# Substitutions in a minibinder against a family 25 carbohydrate-binding module

The surface covered by the binder combined strands and their adjoining loops, with aromatic side chains set among polar ones. It belonged to a carbohydrate binding module family 25 domain-containing protein from Bacillota.

Target sequence: MHYETHEVPVKVKPMPITYGERVTVLYNGILGQNPGEEVYVHTGYGRNDNWRMVKDIKMEKTRSGWEASFTVTDDSRLNMCFKDNHNRWDNNYGKNWSFEVHNGELGI

Starting binder, 77 residues: MSKYEFTDEQLEYIELYHKLGGLGPLTQEEQIEIMAKAFGSLEEGKRIFNQIQEALNKNGPPSLEKFIELVERIAAQ

This is the structural model for those sequences.
Amino acid sequence: MHYETHEVPVKVKPMPITYGERVTVLYNGILGQNPGEEVYVHTGYGRNDNWRMVKDIKMEKTRSGWEASFTVTDDSRLNMCFKDNHNRWDNNYGKNWSFEVHNGELGI
Amino acid sequence: MSKYEFTDEQLEYIELYHKLGGLGPLTQEEQIEIMAKAFGSLEEGKRIFNQIQEALNKNGPPSLEKFIELVERIAAQ
Repeated sequence: MHYETHEVPVKVKPMPITYGERVTVLYNGILGQNPGEEVYVHTGYGRNDNWRMVKDIKMEKTRSGWEASFTVTDDSRLNMCFKDNHNRWDNNYGKNWSFEVHNGELGI
Repeated sequence: MSKYEFTDEQLEYIELYHKLGGLGPLTQEEQIEIMAKAFGSLEEGKRIFNQIQEALNKNGPPSLEKFIELVERIAAQ
């Protein structure tokens, strides 16, 4: 009997996320399973219940899933969810995905 | 209800709408149907759906408490 480790639907790299640096978001959630869809990552910064600087970034379909890259432009939390071109949303059961952003403090 | 105009049944539908984005993408028709059930007509369901979509596109998805407040403002129009 095979069992497989559940794969998380959202990955962000590199980790940790650093203010001023570029990140890549990989999405393999429920919106990405239909042929011909356009998928966008819906991003914002700050408290997960009060986003600032809200943007939609069109994702590209790759062999690894849906991908988008962008520069992290705020040093508070990076929040995201996903939408398509048919008013469907994947907001992680209302929780979204929320990640710490490091402010570039010298770790050495 | 002493403070909210929503019935318990309406709140249940509003909460359902808020949570179902993660169970599978709600189609446009499903989103409209939930609001139509909460507010008693397809026409009102469509109106509320459209204004919710406008708000979601401009903002991060709200917490449940803020979402209830949003729906209250829309329904009062």

All structures and changes in binding were computed, and none was checked by experiment. Each trial applied substitutions to the reference, meaning the best design up to that point, and was compared with it.

## The loop after helix 1 and the surrounding contacts

For the P25->L variant in trial 1, binding was expected to be far stronger than that of the starting binder. In the binder's loop after helix 1, proline had rested against target I30, L31 and R88. Leucine kept only I30, but main-chain hydrogen bonds formed between binder G22 and target N91 and between binder G24 and target W89. Removing the rigid proline may have let the loop pair with the target's backbone. This variant became the reference.

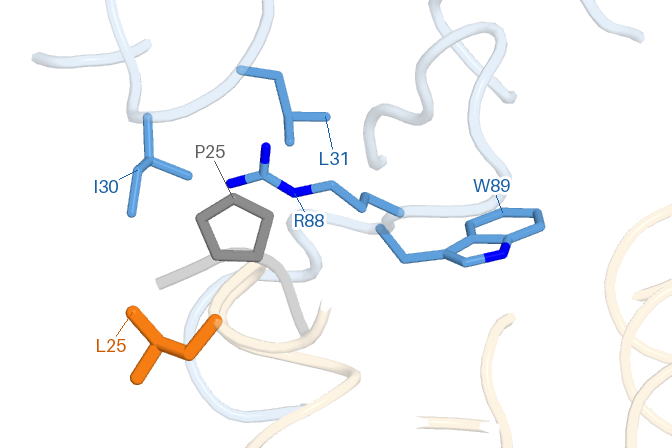
P25->L beside target I30, L31, R88 and W89, with the old side chain in gray, the new one in orange and target residues in blue. Throughout, dashed lines are the polar contacts of just the one model drawn; a bond that most other predictions lack is treated as absent in the text.

The binder with L26->Y + Q31->Y + N59->Y, in trial 2, was predicted to bind far less avidly than the reference. Loop residue L26 had grazed target R88, Q31 in helix 2 had hydrogen-bonded to the backbone of target N87, and the backbone of loop residue N59 had bonded to target H42. The variant could not be placed reliably, and no single tyrosine could be blamed.

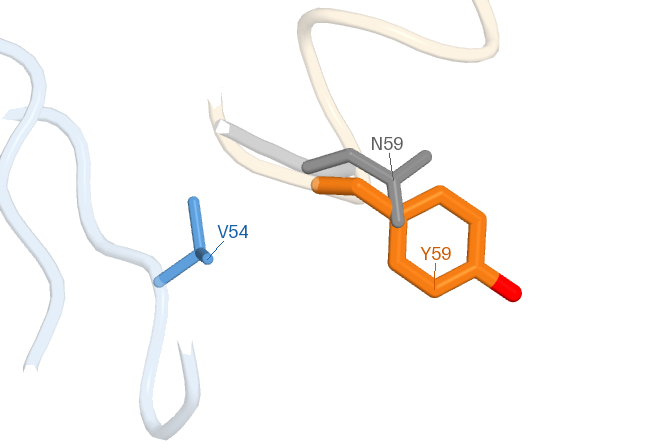
N59->Y with target V54.

In trial 3, G22->K + Q53->W + P61->Y sharply reduced predicted binding. In the reference, binder G22 had paired with target N91, Q53 in helix 3 had engaged target N87 and W89, and loop residue P61 had nestled among target W51, C81, N91 and N96. Larger side chains may have crowded these sites, although no dependable complex was obtained.

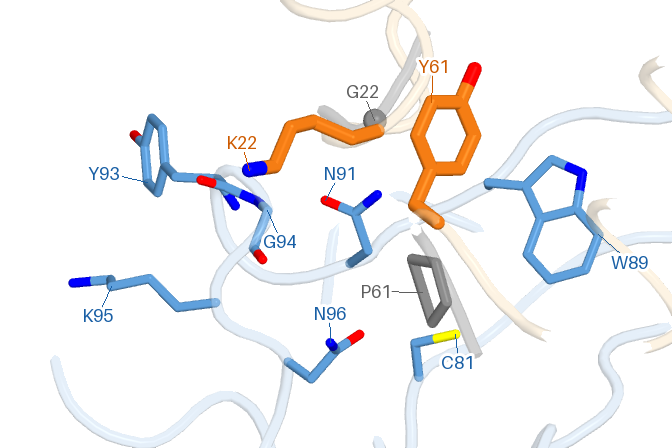
P61->Y and G22->K, laid onto the earlier design's pose, near target C81, W89, N91, Y93 and N96.

Against the reference, G22->I + L23->D + L25->Q in trial 4 lost heavily on predicted binding. At the end of helix 1, I22 touched target N91 without the main-chain bond. D23 kept leucine's contact with target Y93 and bonded to its backbone, but lay near the like charge of target D90. Binder Q25 gave up target I30, and binder P61 lost target N96. Charge repulsion and lost pairing could both have contributed.

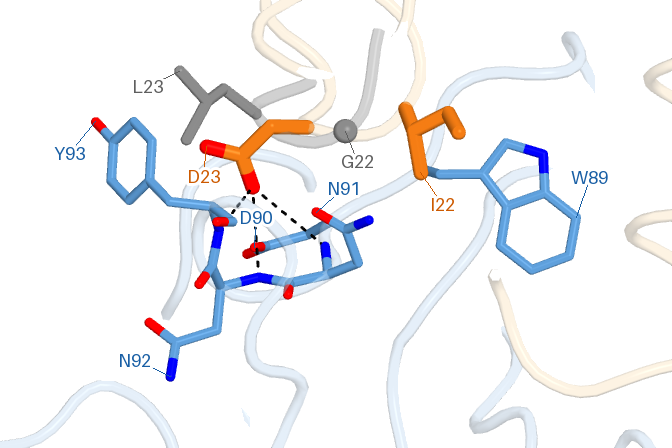
L23->D and G22->I near target D90, N91 and Y93.

For the G22->R + Q28->S + F49->Y variant in trial 5, binding was expected to be far weaker than the reference's. Besides the glycine facing target N91, this altered binder Q28 in helix 2, which had hydrogen-bonded to target N87, and F49 in helix 3, which had leaned on the same residue. The bound arrangement was too uncertain to interpret.

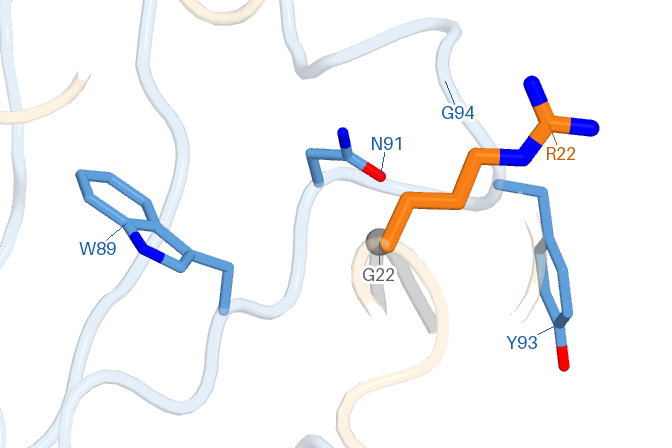
G22->R near target W89, N91 and Y93.

The binder with L23->R + K58->Y + P61->I, in trial 6, was predicted to bind much less avidly than the reference. Binder L23 had covered target Y93 and P61 had sat beside target W51, whereas K58 in helix 3 had only skimmed target V54. Disturbed nonpolar packing was a possible cause, but the new contacts could not be established.

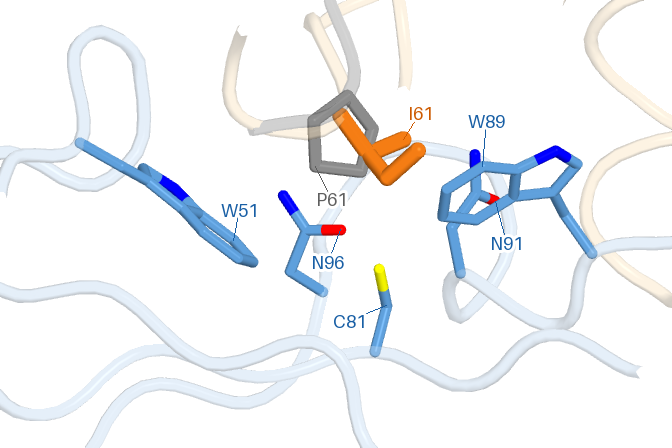
P61->I among target W51, C81, N91 and N96.

## Helices facing target Y93, N87 and W89

In trial 7, L23->F alone greatly reduced predicted binding. Phenylalanine retained leucine's contact with target Y93 and reached target N92, while binder K19 also came against Y93. Although an aromatic ring can be a good partner for tyrosine, the added contacts brought no benefit and did not explain the loss.

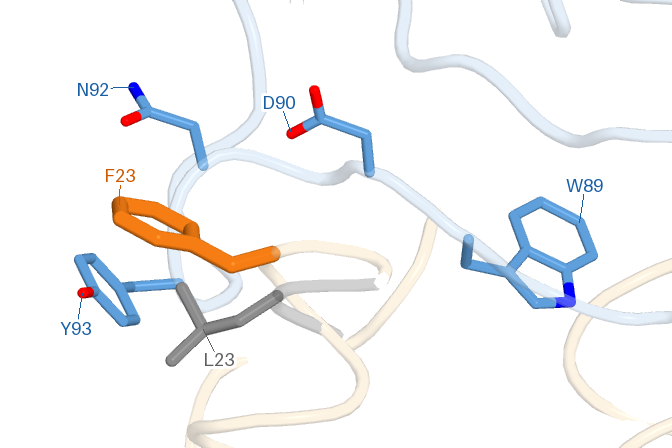
L23->F near target W89, N92 and Y93.

Against the reference, F49->R in trial 8 was the predicted loser by a wide margin. The binder's phenylalanine had lain against target N87, and with arginine no trustworthy placement emerged. A flexible, charged side chain may have been unable to replace the ring's packing, either on the target or within the binder.

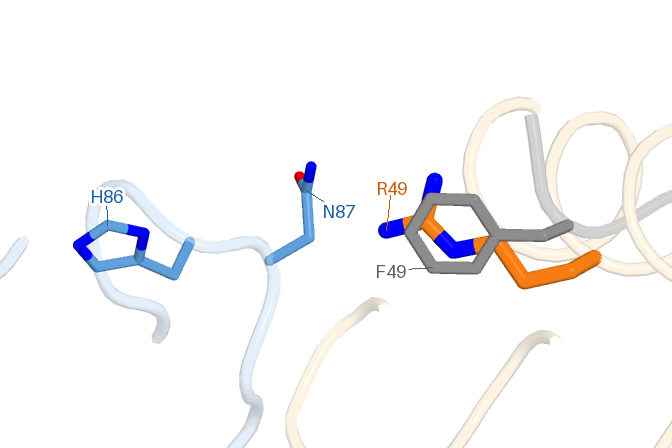
F49->R with target H86 and N87.

For the L23->Y + F49->Y + K58->M variant in trial 9, much weaker binding than the reference's was expected. The original residues had met target Y93, N87 and, marginally, V54, but their replacements could not be positioned with confidence. Tyrosine at binder position 49 added only a hydroxyl, yet its own effect was again obscured by accompanying substitutions.

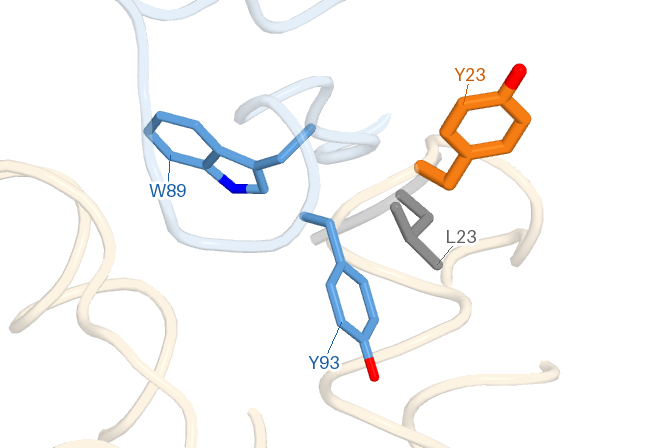
L23->Y with target W89 and Y93.

The binder with Q28->M + F49->N + N57->D, in trial 10, was predicted to bind far less avidly than the reference. Binder M28 lost the hydrogen bond to target N87, and N49 kept no stable contact. In helix 3, D57 exchanged a hydrogen bond with target K83 for a salt bridge, but also approached target D56. That repulsion, together with the losses around N87, may have outweighed the new attraction.

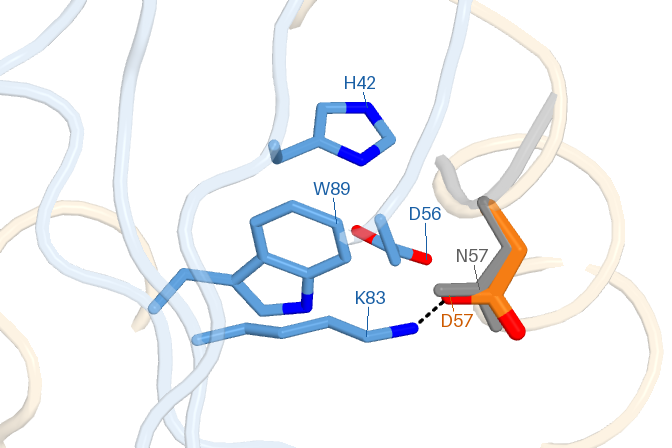
N57->D near target H42, D56, K83 and W89.

In trial 11, G22->V by itself cut predicted binding steeply. The main-chain bond to target N91 disappeared, leaving valine in glancing contact with target W89, D90 and N91. Glycine probably allowed a close approach or a backbone turn at the end of helix 1 that larger residues hindered, consistent with the earlier variants at this position.

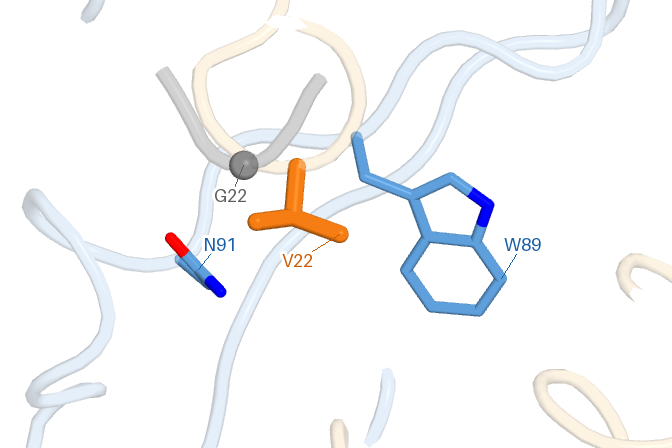
G22->V with target W89 and N91.

Against the reference, G24->A + L56->V + N57->G in trial 12 lost badly on predicted binding. Binder G24 had paired with the backbone of target W89, L56 in helix 3 had packed against that tryptophan, and N57 had bonded to target K83. No reliable complex resulted, and disruption of any of these interactions could have been responsible.

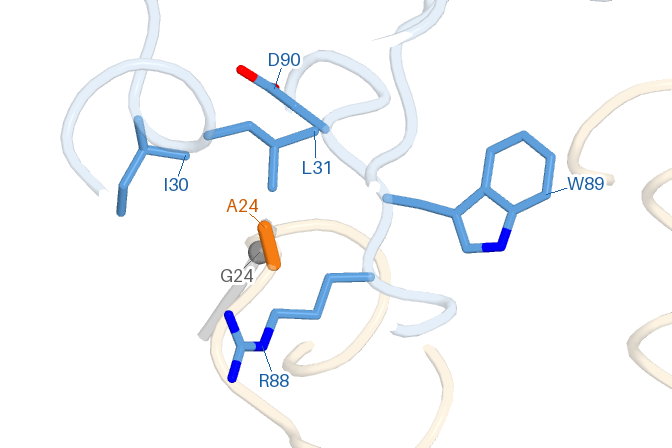
G24->A near target I30, L31, R88, W89 and D90.

For the L56->I variant in trial 13, binding was expected to be far weaker than the reference's. Isoleucine preserved both the backbone hydrogen bond to target H42 and the packing on target W89, although binder P61 lost contact with target N96. Branching nearer the backbone may have shifted helix 3 and the following loop, but the contacts did not account for so large an effect.

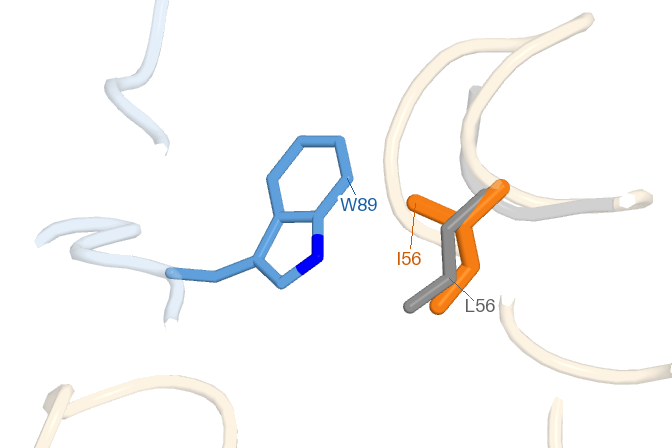
L56->I with target W89.

## The loop after helix 3 and the end of helix 1

The binder with Q28->E + N59->T + A76->E, in trial 14, was predicted to bind more avidly than the reference. Binder E28 kept the hydrogen bond to target N87, and T59 kept the backbone bond to target H42. Position 76 in helix 4 made no lasting target contact before or after. These unchanged contacts left the gain unexplained, and no substitution could be credited separately. All were carried forward in the new reference.

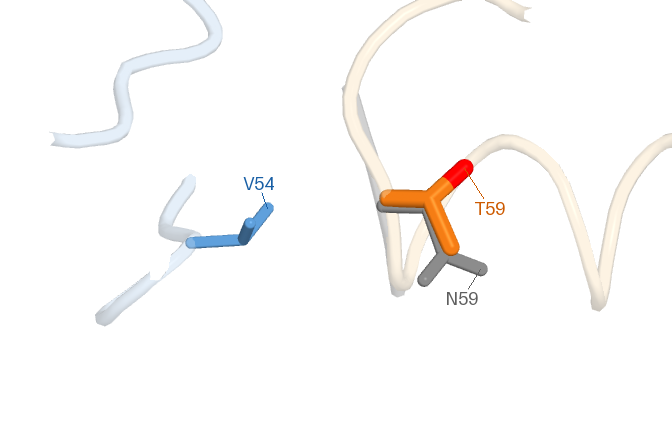
N59->T with target V54.

In trial 15, G60->Y reduced predicted binding. The binder's loop glycine had only brushed target W51 and V54. Tyrosine packed against target D49, N50 and W51 and hydrogen-bonded to the backbones of D49 and N50. However, neighbouring binder P61 left target W51 and N96 for W89, suggesting that the new contacts came at the cost of the proline's fit.

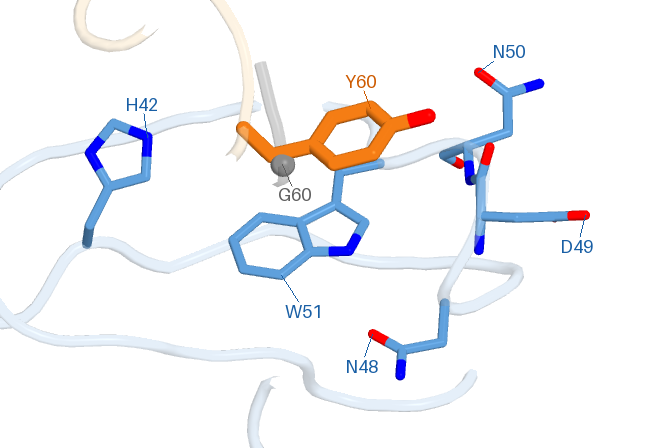
G60->Y near target H42, D49, N50 and W51.

Against the reference, G21->V + G22->R + L23->Y in trial 16 fell far behind on predicted binding. In helix 1, position 21 still only grazed target W89, and position 23 still lay on target Y93. Binder R22 touched target N91 and Y93 but lacked the main-chain bond. That loss was a plausible contributor, as with valine at this position.

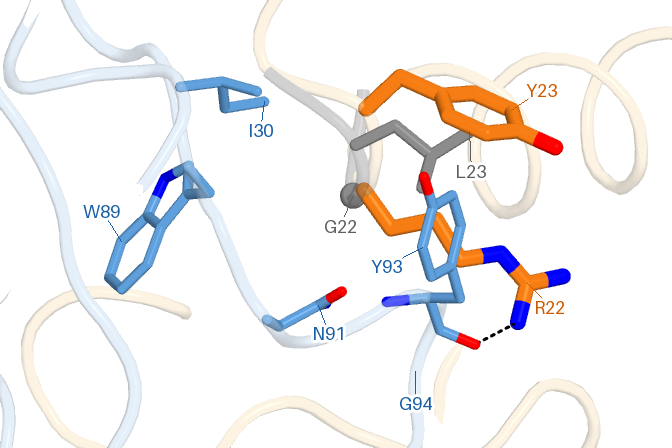
G22->R and L23->Y near target W89, N91 and Y93.

## The interface as a whole

The best design came from trial 14 and carried P25->L + Q28->E + N59->T + A76->E. It was predicted to bind far better than the starting binder, and its interface was modelled with confidence.

Final sequence: MSKYEFTDEQLEYIELYHKLGGLGLLTEEEQIEIMAKAFGSLEEGKRIFNQIQEALNKTGPPSLEKFIELVERIAEQ

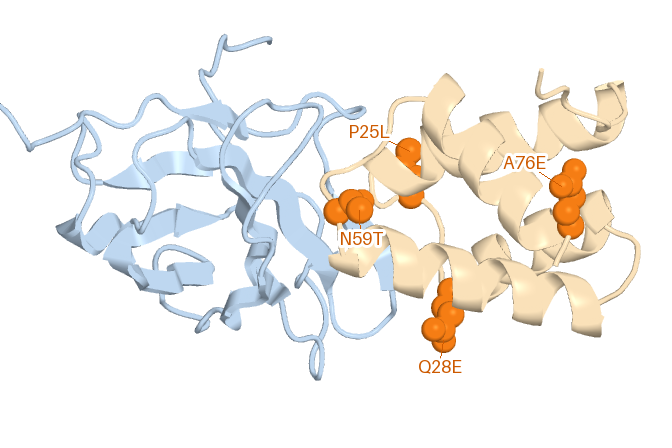
The final complex, with the target in pale blue, the binder in pale orange and side chains that differ from the start as orange spheres.

The predictions favored a binder whose backbone paired with target N91 and W89 through glycines at positions 22 and 24, with leucine rather than proline at 25. The favored design packed through binder L23 on target Y93, F49 on target N87, L56 on target W89, and P61 among target W51, C81, N91 and N96, with glycine preceding that proline. Its polar residues supplied hydrogen bonds: binder E28 and Q31 to target N87, Q53 to target W89, N57 to target K83, and the T59 backbone to target H42. These polar positions, G24 and P61 were varied only in combinations, so their individual requirements remained less certain.

Single substitutions argued against valine at binder position 22, phenylalanine at 23, arginine at 49, isoleucine at 56 and tyrosine at 60. More tentatively, the predictions disfavored acidic side chains close to target D56 or D90. Overall, they favored close backbone pairing and well-fitted nonpolar side chains over bulkier residues that added contacts.